Scientist: The target is a J domain-containing protein from unclassified Frankia: MTTDHNLYPVLGVDPSASGRQITRAHRTLMRRHHPDTRMPARQAAQSNHDHDAALRQVVAAYAVLRDPRRRADYEGFR

The starting binder is this minibinder: MSESRARKLARLLRYFKEFAEAFGFTKEEIEALEDFLAEAIEDGDDDEIEDILYIFRGYYHYAERQLRRRRAQ

The predicted pose of the binder on its target:
């Protein structure tokens, strides 16, 4: 349930999102998790691990949703 | 007489390669990120290209720090 089988919330976009919206959301999230701009935390080592994990999820979702064929396959199995 | 898009792409791909190795992306994820970079270089204005360069340069330096830390252990 908390595992990420729905890719649209990972990018913070609506299921009707265009390719441009998906690409823009991806770039925004790469900036959000960027090592020079990530929110400082009192436990910086743990915060880096969490940001790195989040970035991996973002890239995985982008890889499916940016490719029209993979996106259609994903939607067909949803 | 200008910087070629190919040279900018080659720099970004070098930064990207170090980043991808550090994060362990799959082949499909690497291909998606390469397309993301190529689109930004071909279609982006100067501000978008600078944003993409900033993003990947930062991840490249972060990846370098992680590799140095592991080798020092």

Colleague: All structures and binding effects here are inferred by computation, not observed.

Scientist: Is predicted binding enhanced by the binder's F23D/L33I/D51E variant?

Colleague: No, greatly diminished, so the starting design remains our reference. Binder F23 rests against target D52, L55 and R56; aspartate loses that packing and probably repels target D52. Binder I33 still meets target V59, but E51 gives up the salt bridges to target R27 and R31.

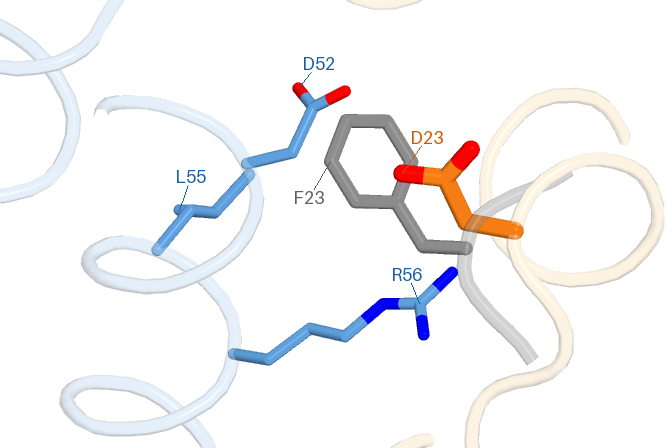
F23D near target D52, L55 and R56; in close-ups, old side chains are gray, new ones orange and target residues blue. These views use one predicted model apiece and draw its polar contacts as dashes; the description keeps to bonds found in a majority of the models.

Scientist: Assume F25R/E29D were introduced. Is binding predicted to drop?

Colleague: Yes, steeply, with no reliable placement on the target. In the reference, binder loop residue F25 covers target R56 and V59, while E29 meets target V59 and A60. Arginine beside arginine may be unfavorable, and aspartate has less reach.

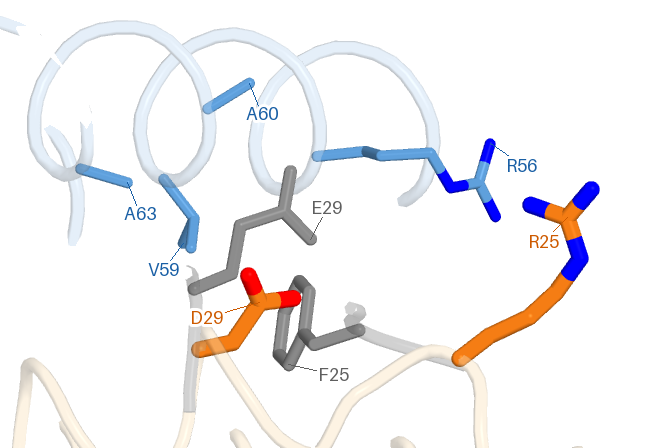
E29D and F25R with target R56, V59, A60 and A63.

Scientist: Should L33F/R65M bind more tightly than the reference?

Colleague: No; predicted binding is far weaker, and the docking uncertain. Binder L33, in helix 2, contacts target V59, whereas R65 only grazes target P35. A ring might crowd position 33, but the contacts cannot establish that.

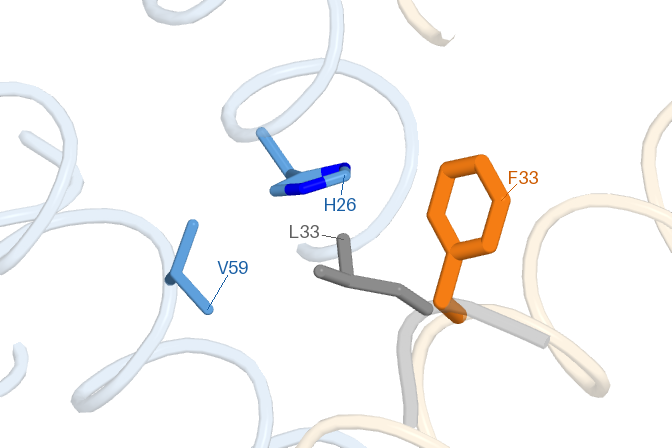
L33F with target H26 and V59.

Scientist: Does F23L/G58E enhance predicted binding?

Colleague: No, it falls sharply. Leucine at binder position 23 only brushes target R56, suggesting that hydrophobicity alone cannot replace the ring. Binder E58 hydrogen-bonds to target H34, which glycine scarcely reached, but brings negative charge near target D36.

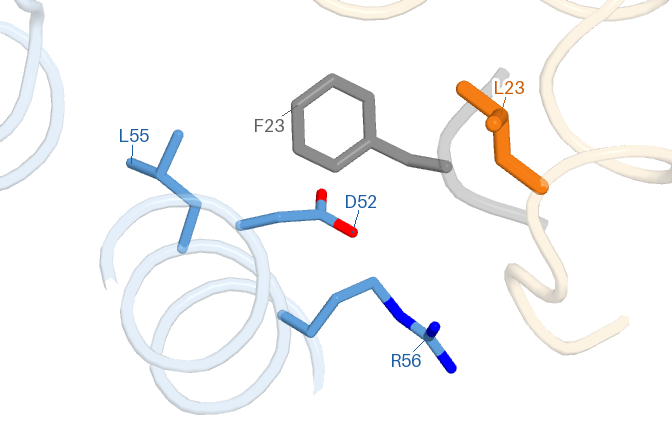
F23L with target D52, L55 and R56.

Scientist: With F19V/D51M/Y59F, is binding predicted to drop?

Colleague: Yes, greatly, and no dependable complex emerges. The substitutions shrink binder F19, which contacts target M30 and L55, and neutralize D51, partner to target R27 and R31. They also remove binder Y59's hydroxyl, which bonds to the target backbone around H34. Any of these could matter.

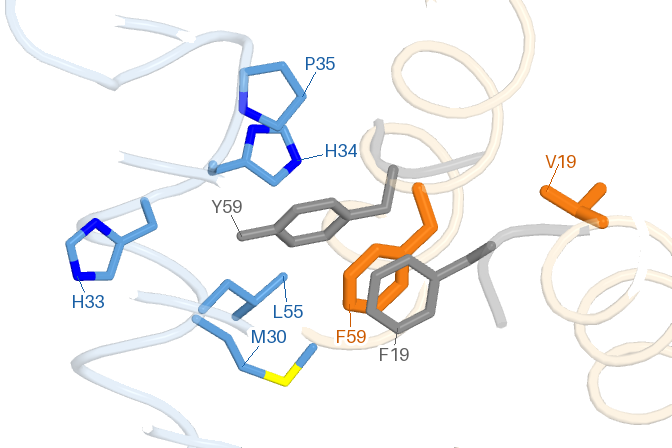
Y59F and F19V, laid onto the earlier design's pose, with target M30, H33, H34, P35 and L55.

Scientist: Is L33Q/Y54W expected to bind more tightly?

Colleague: Yes, it is, and it becomes the reference. Binder Q33 trades leucine's contact with target V59 for a hydrogen bond to target H26. Binder W54 loses a backbone hydrogen bond to target H34, but its broader ring spans that histidine and target T37. Either substitution could explain the gain.

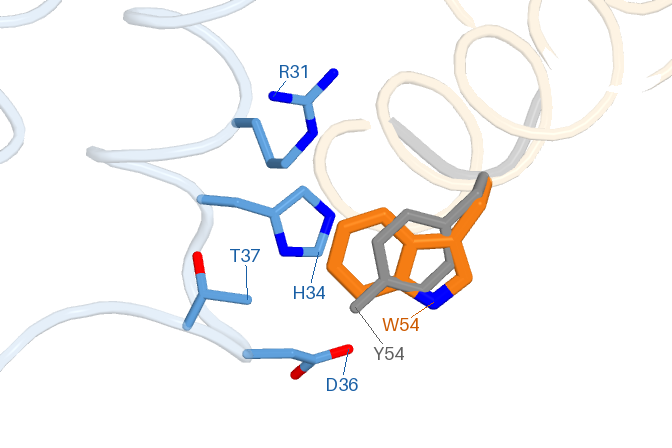
Y54W with target R31, H34, D36 and T37.

Scientist: Is predicted binding enhanced by F25W/D51E/I55V?

Colleague: No, diminished. Binder W25 adds contact with target R56, E51 keeps the bridge to target R31, and V55 retains target M30, R31 and H34. Those contacts don't explain the decline, though binder F19 loses target L55 and binder F23 loses its packing against target R56.

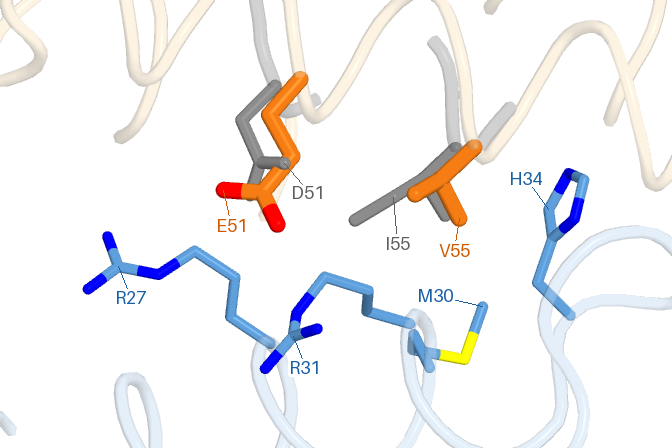
I55V and D51E with target R27, M30, R31 and H34.

Scientist: Assume F25K/A32V/Q33V. Would predicted binding drop?

Colleague: Yes, a long way. Binder K25 still meets target V59, but V33 swaps the hydrogen bond to target H26 for contact with target Y62. Binder V32 shifts from target Y62 toward D67 and R70, and E29 loses target V59 and A60. The extra bulk may unseat helix 2.

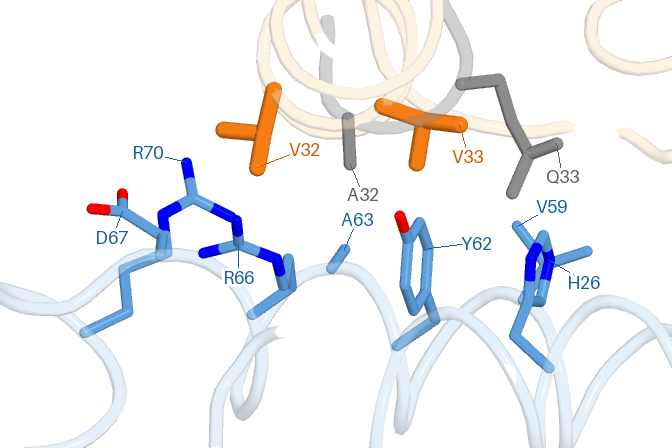
A32V and Q33V with target H26, V59, Y62, A63, R66, D67 and R70.

Scientist: Should Q33S/E48Q bind more tightly?

Colleague: No; predicted binding is much weaker. Binder S33 loses the hydrogen bond to target H26, probably being too short. In helix 3, the neutral Q48 forfeits glutamate's salt bridge to target R27.

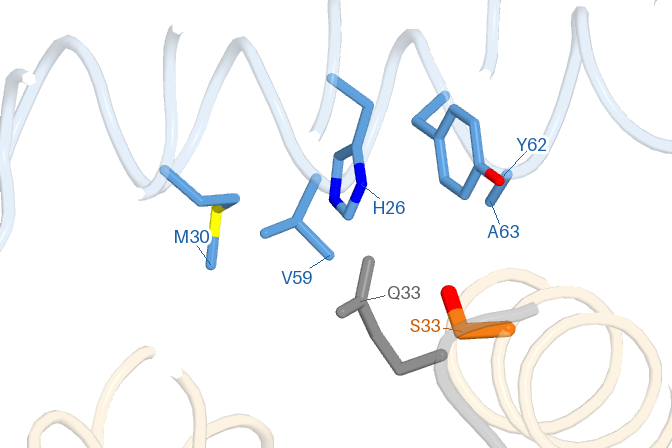
Q33S with target H26, M30, V59, Y62 and A63.

Scientist: Does F36S/E39D enhance predicted binding?

Colleague: No, it is greatly reduced. Binder F36 nestles among target T23, H26, R27 and Y62, and serine keeps only the tyrosine. Binder D39 preserves the bridge to target R66, so the missing ring is the likelier cause.

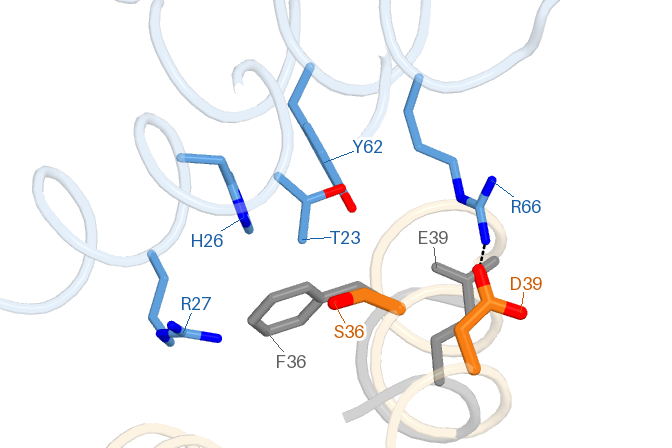
F36S and E39D with target T23, H26, R27, Y62 and R66.

Scientist: Suppose we introduce D51N/F56L. Is binding predicted to drop?

Colleague: Yes, substantially. Binder N51 touches target R27 but replaces the salt bridge to target R31 with a hydrogen bond. Binder L56 loses phenylalanine's contact with target M30. Both charge pairing and hydrophobic cover appear to suffer.

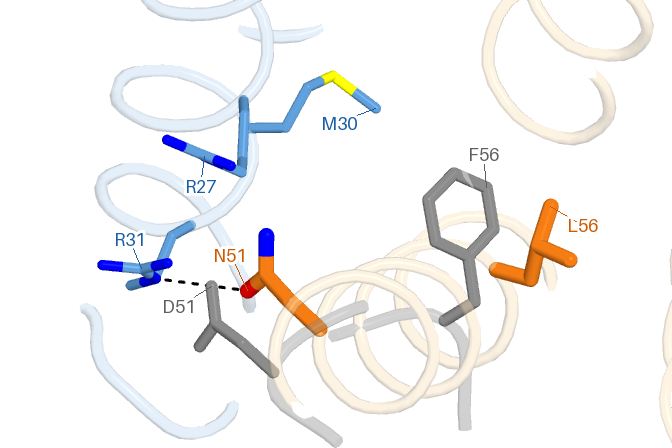
D51N and F56L with target R27, M30 and R31.

Scientist: Is F23N/A32N/D51Q expected to bind more tightly?

Colleague: No, far more weakly, and its position is unresolved. Amides replace the binder's ring against target L55, its small alanine against target Y62 and A63, and its acid facing target R31. Their separate effects are unclear.

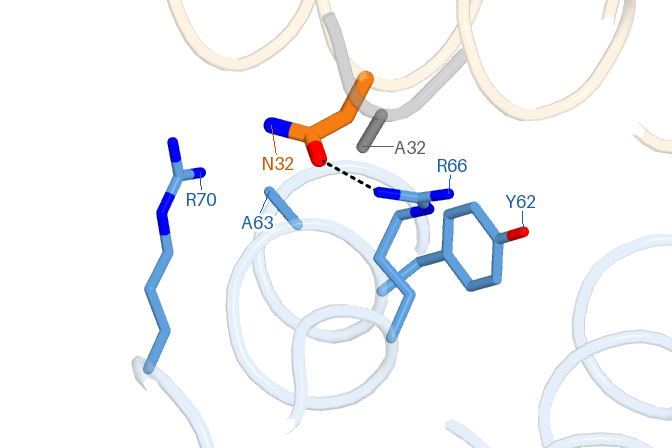
A32N with target Y62, A63, R66 and R70.

Scientist: Is predicted binding enhanced by E48Q/Y59T?

Colleague: No, severely diminished. Binder Q48 again loses the bridge to target R27. Binder Y59 contacts target M30, H34, P35 and L55 and hydrogen-bonds to the target backbone, whereas threonine just skims target H34. It has a hydroxyl but apparently lacks the reach.

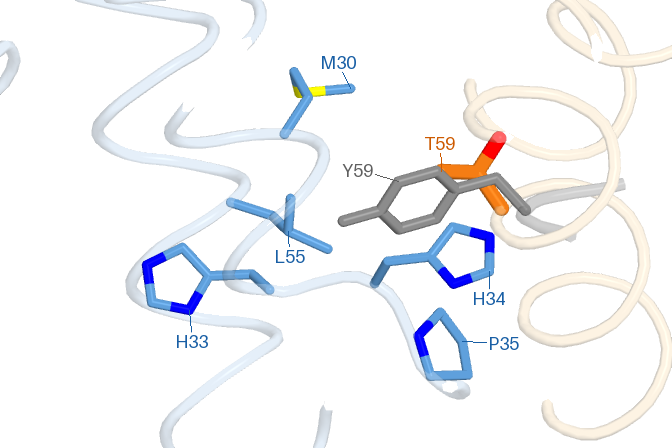
Y59T with target M30, H33, H34, P35 and L55.

Scientist: With W54Y/G58W/Y62M, would predicted binding drop?

Colleague: Yes, heavily. Binder Y54 loses target T37 but hydrogen-bonds to target H34 and D36, and W58 gains packing against target H34 and P35. However, binder M62 loses tyrosine's contact with target P35 and its hydrogen bond to target D52. That loss, or crowding at position 58, may outweigh the additions.

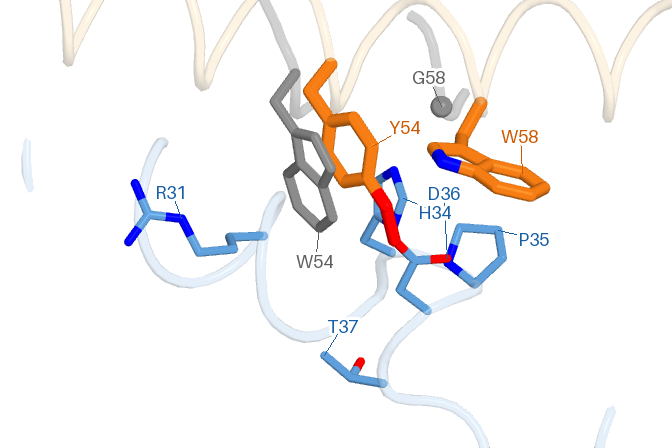
W54Y and G58W with target R31, H34, P35, D36 and T37.

Scientist: Should E28D/E39K/I55L bind more tightly?

Colleague: No; predicted binding is weaker. Binder D28 gains a salt bridge to target R70, and L55 keeps isoleucine's partners. Binder K39, though, puts positive charge beside target R66, plausibly turning attraction into repulsion.

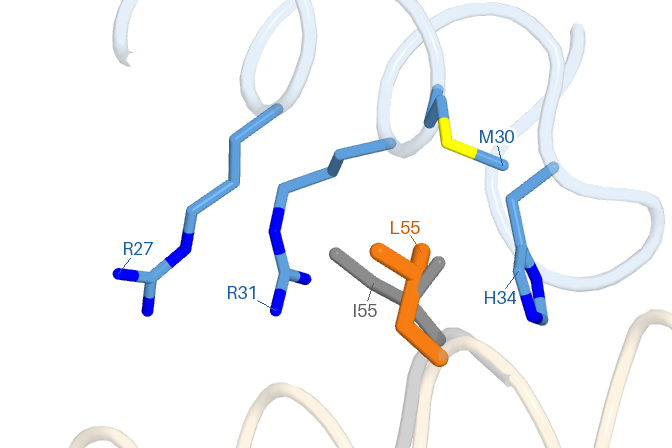
I55L with target R27, M30, R31 and H34.

Scientist: Does A32H/E48N enhance predicted binding?

Colleague: No, it declines sharply. Binder H32 extends alanine's contacts to target R66 and D67, yet touching more need not mean fitting better. Binder N48 offers target R27 only a hydrogen bond, so the lost charge may contribute.

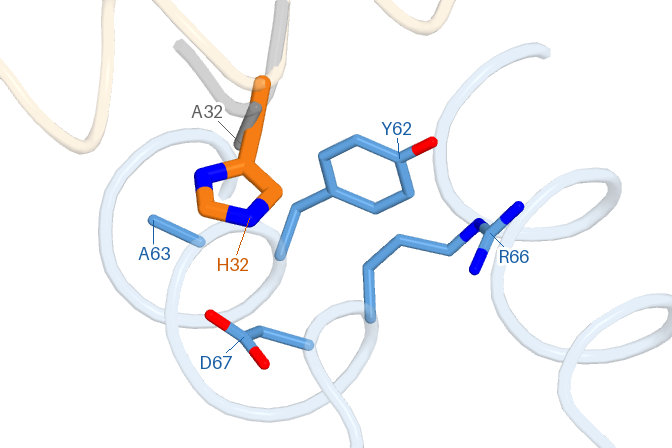
A32H with target Y62, A63, R66 and D67.

Scientist: Assume E39D/E48D were introduced. Is binding predicted to drop?

Colleague: No, it's predicted to rise, making this the reference. Both binder acids keep their bridges, D39 to target R66 and D48 to target R27. Binder D48 and D51 also now lie against target R27. Shorter acids may give a snugger fit, though neither substitution is isolated.

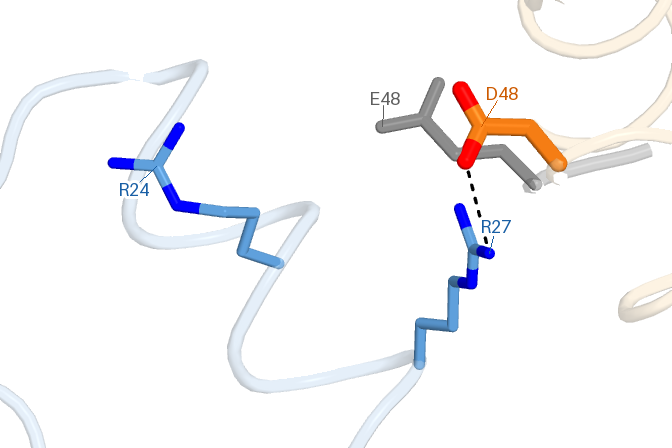
E48D with target R24 and R27.

Scientist: Is F23R/F36H/I55W expected to bind more tightly?

Colleague: No, much more weakly, with no trustworthy binding arrangement. Binder R23 would bring positive charge near target R56, and H36 is more polar than the ring it replaces. Binder W55 may be too large where isoleucine fits against target M30, R31 and H34.

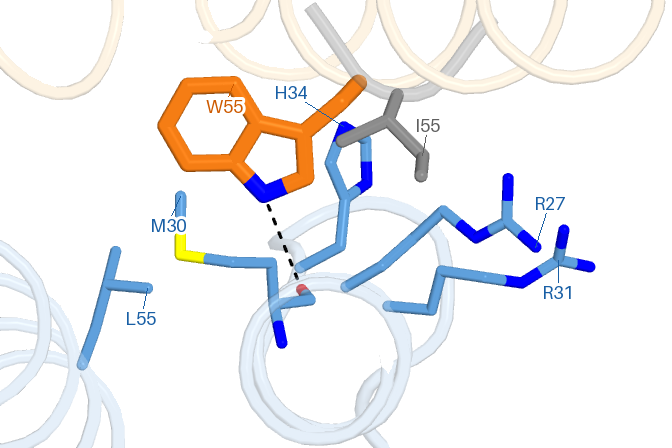
I55W with target R27, M30, R31, H34 and L55.

Scientist: Is predicted binding enhanced by F16L/F36W/H61R?

Colleague: Yes, enhanced, and these substitutions are kept. Binder W36 retains target T23, H26, R27 and Y62 and also reaches target M30. Binder positions 16 and 61 make no lasting target contact before or after, so the larger ring is the likeliest explanation, although indirect effects are possible.

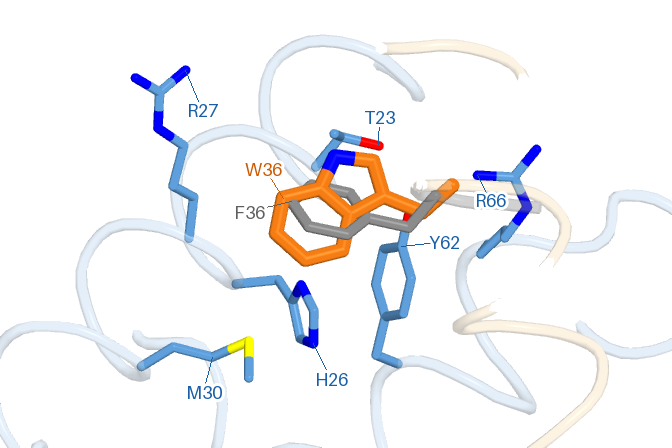
F36W with target T23, H26, R27, M30, Y62 and R66.

Scientist: Which design is best overall?

Colleague: That last variant, which carries F16L/L33Q/F36W/E39D/E48D/Y54W/H61R. It has a confidently modelled interface and is predicted to bind far better than the start: MSESRARKLARLLRYLKEFAEAFGFTKEEIEAQEDWLADAIEDGDDDDIEDILWIFRGYYRYAERQLRRRRAQ

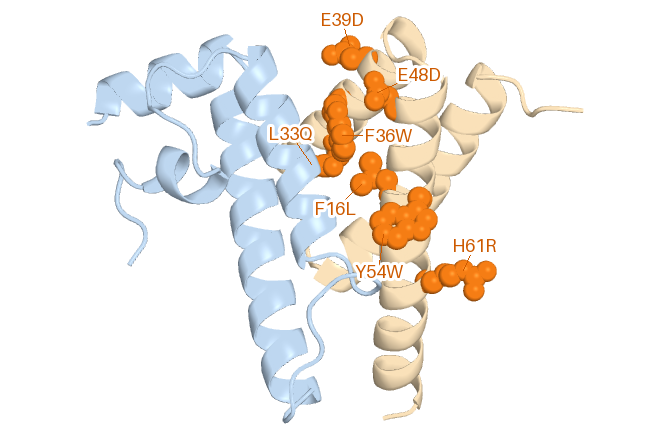
The final complex, with the target pale blue, the binder pale orange and side chains that differ from the start as orange spheres.

Scientist: What does this target want from a binder?

Colleague: The predictions favor hydrophobic cover over target M30, L55 and V59, supplied by binder F19, F23, F25, W36, I55 and F56. Along the target's H34 loop, they favor binder W54, Y59 and Y62, with the tyrosines providing both packing and hydrogen bonds. Binder Q33 suits target H26, and aspartates at binder positions 39, 48 and 51 suit target R66, R27 and R31.

They disfavor neutralizing or reversing those acids, replacing the rings at binder positions 23, 36, 59 and 62 with smaller or polar side chains, and enlarging binder A32 or G58. Because the substitutions came in groups, each positional preference remains an inference.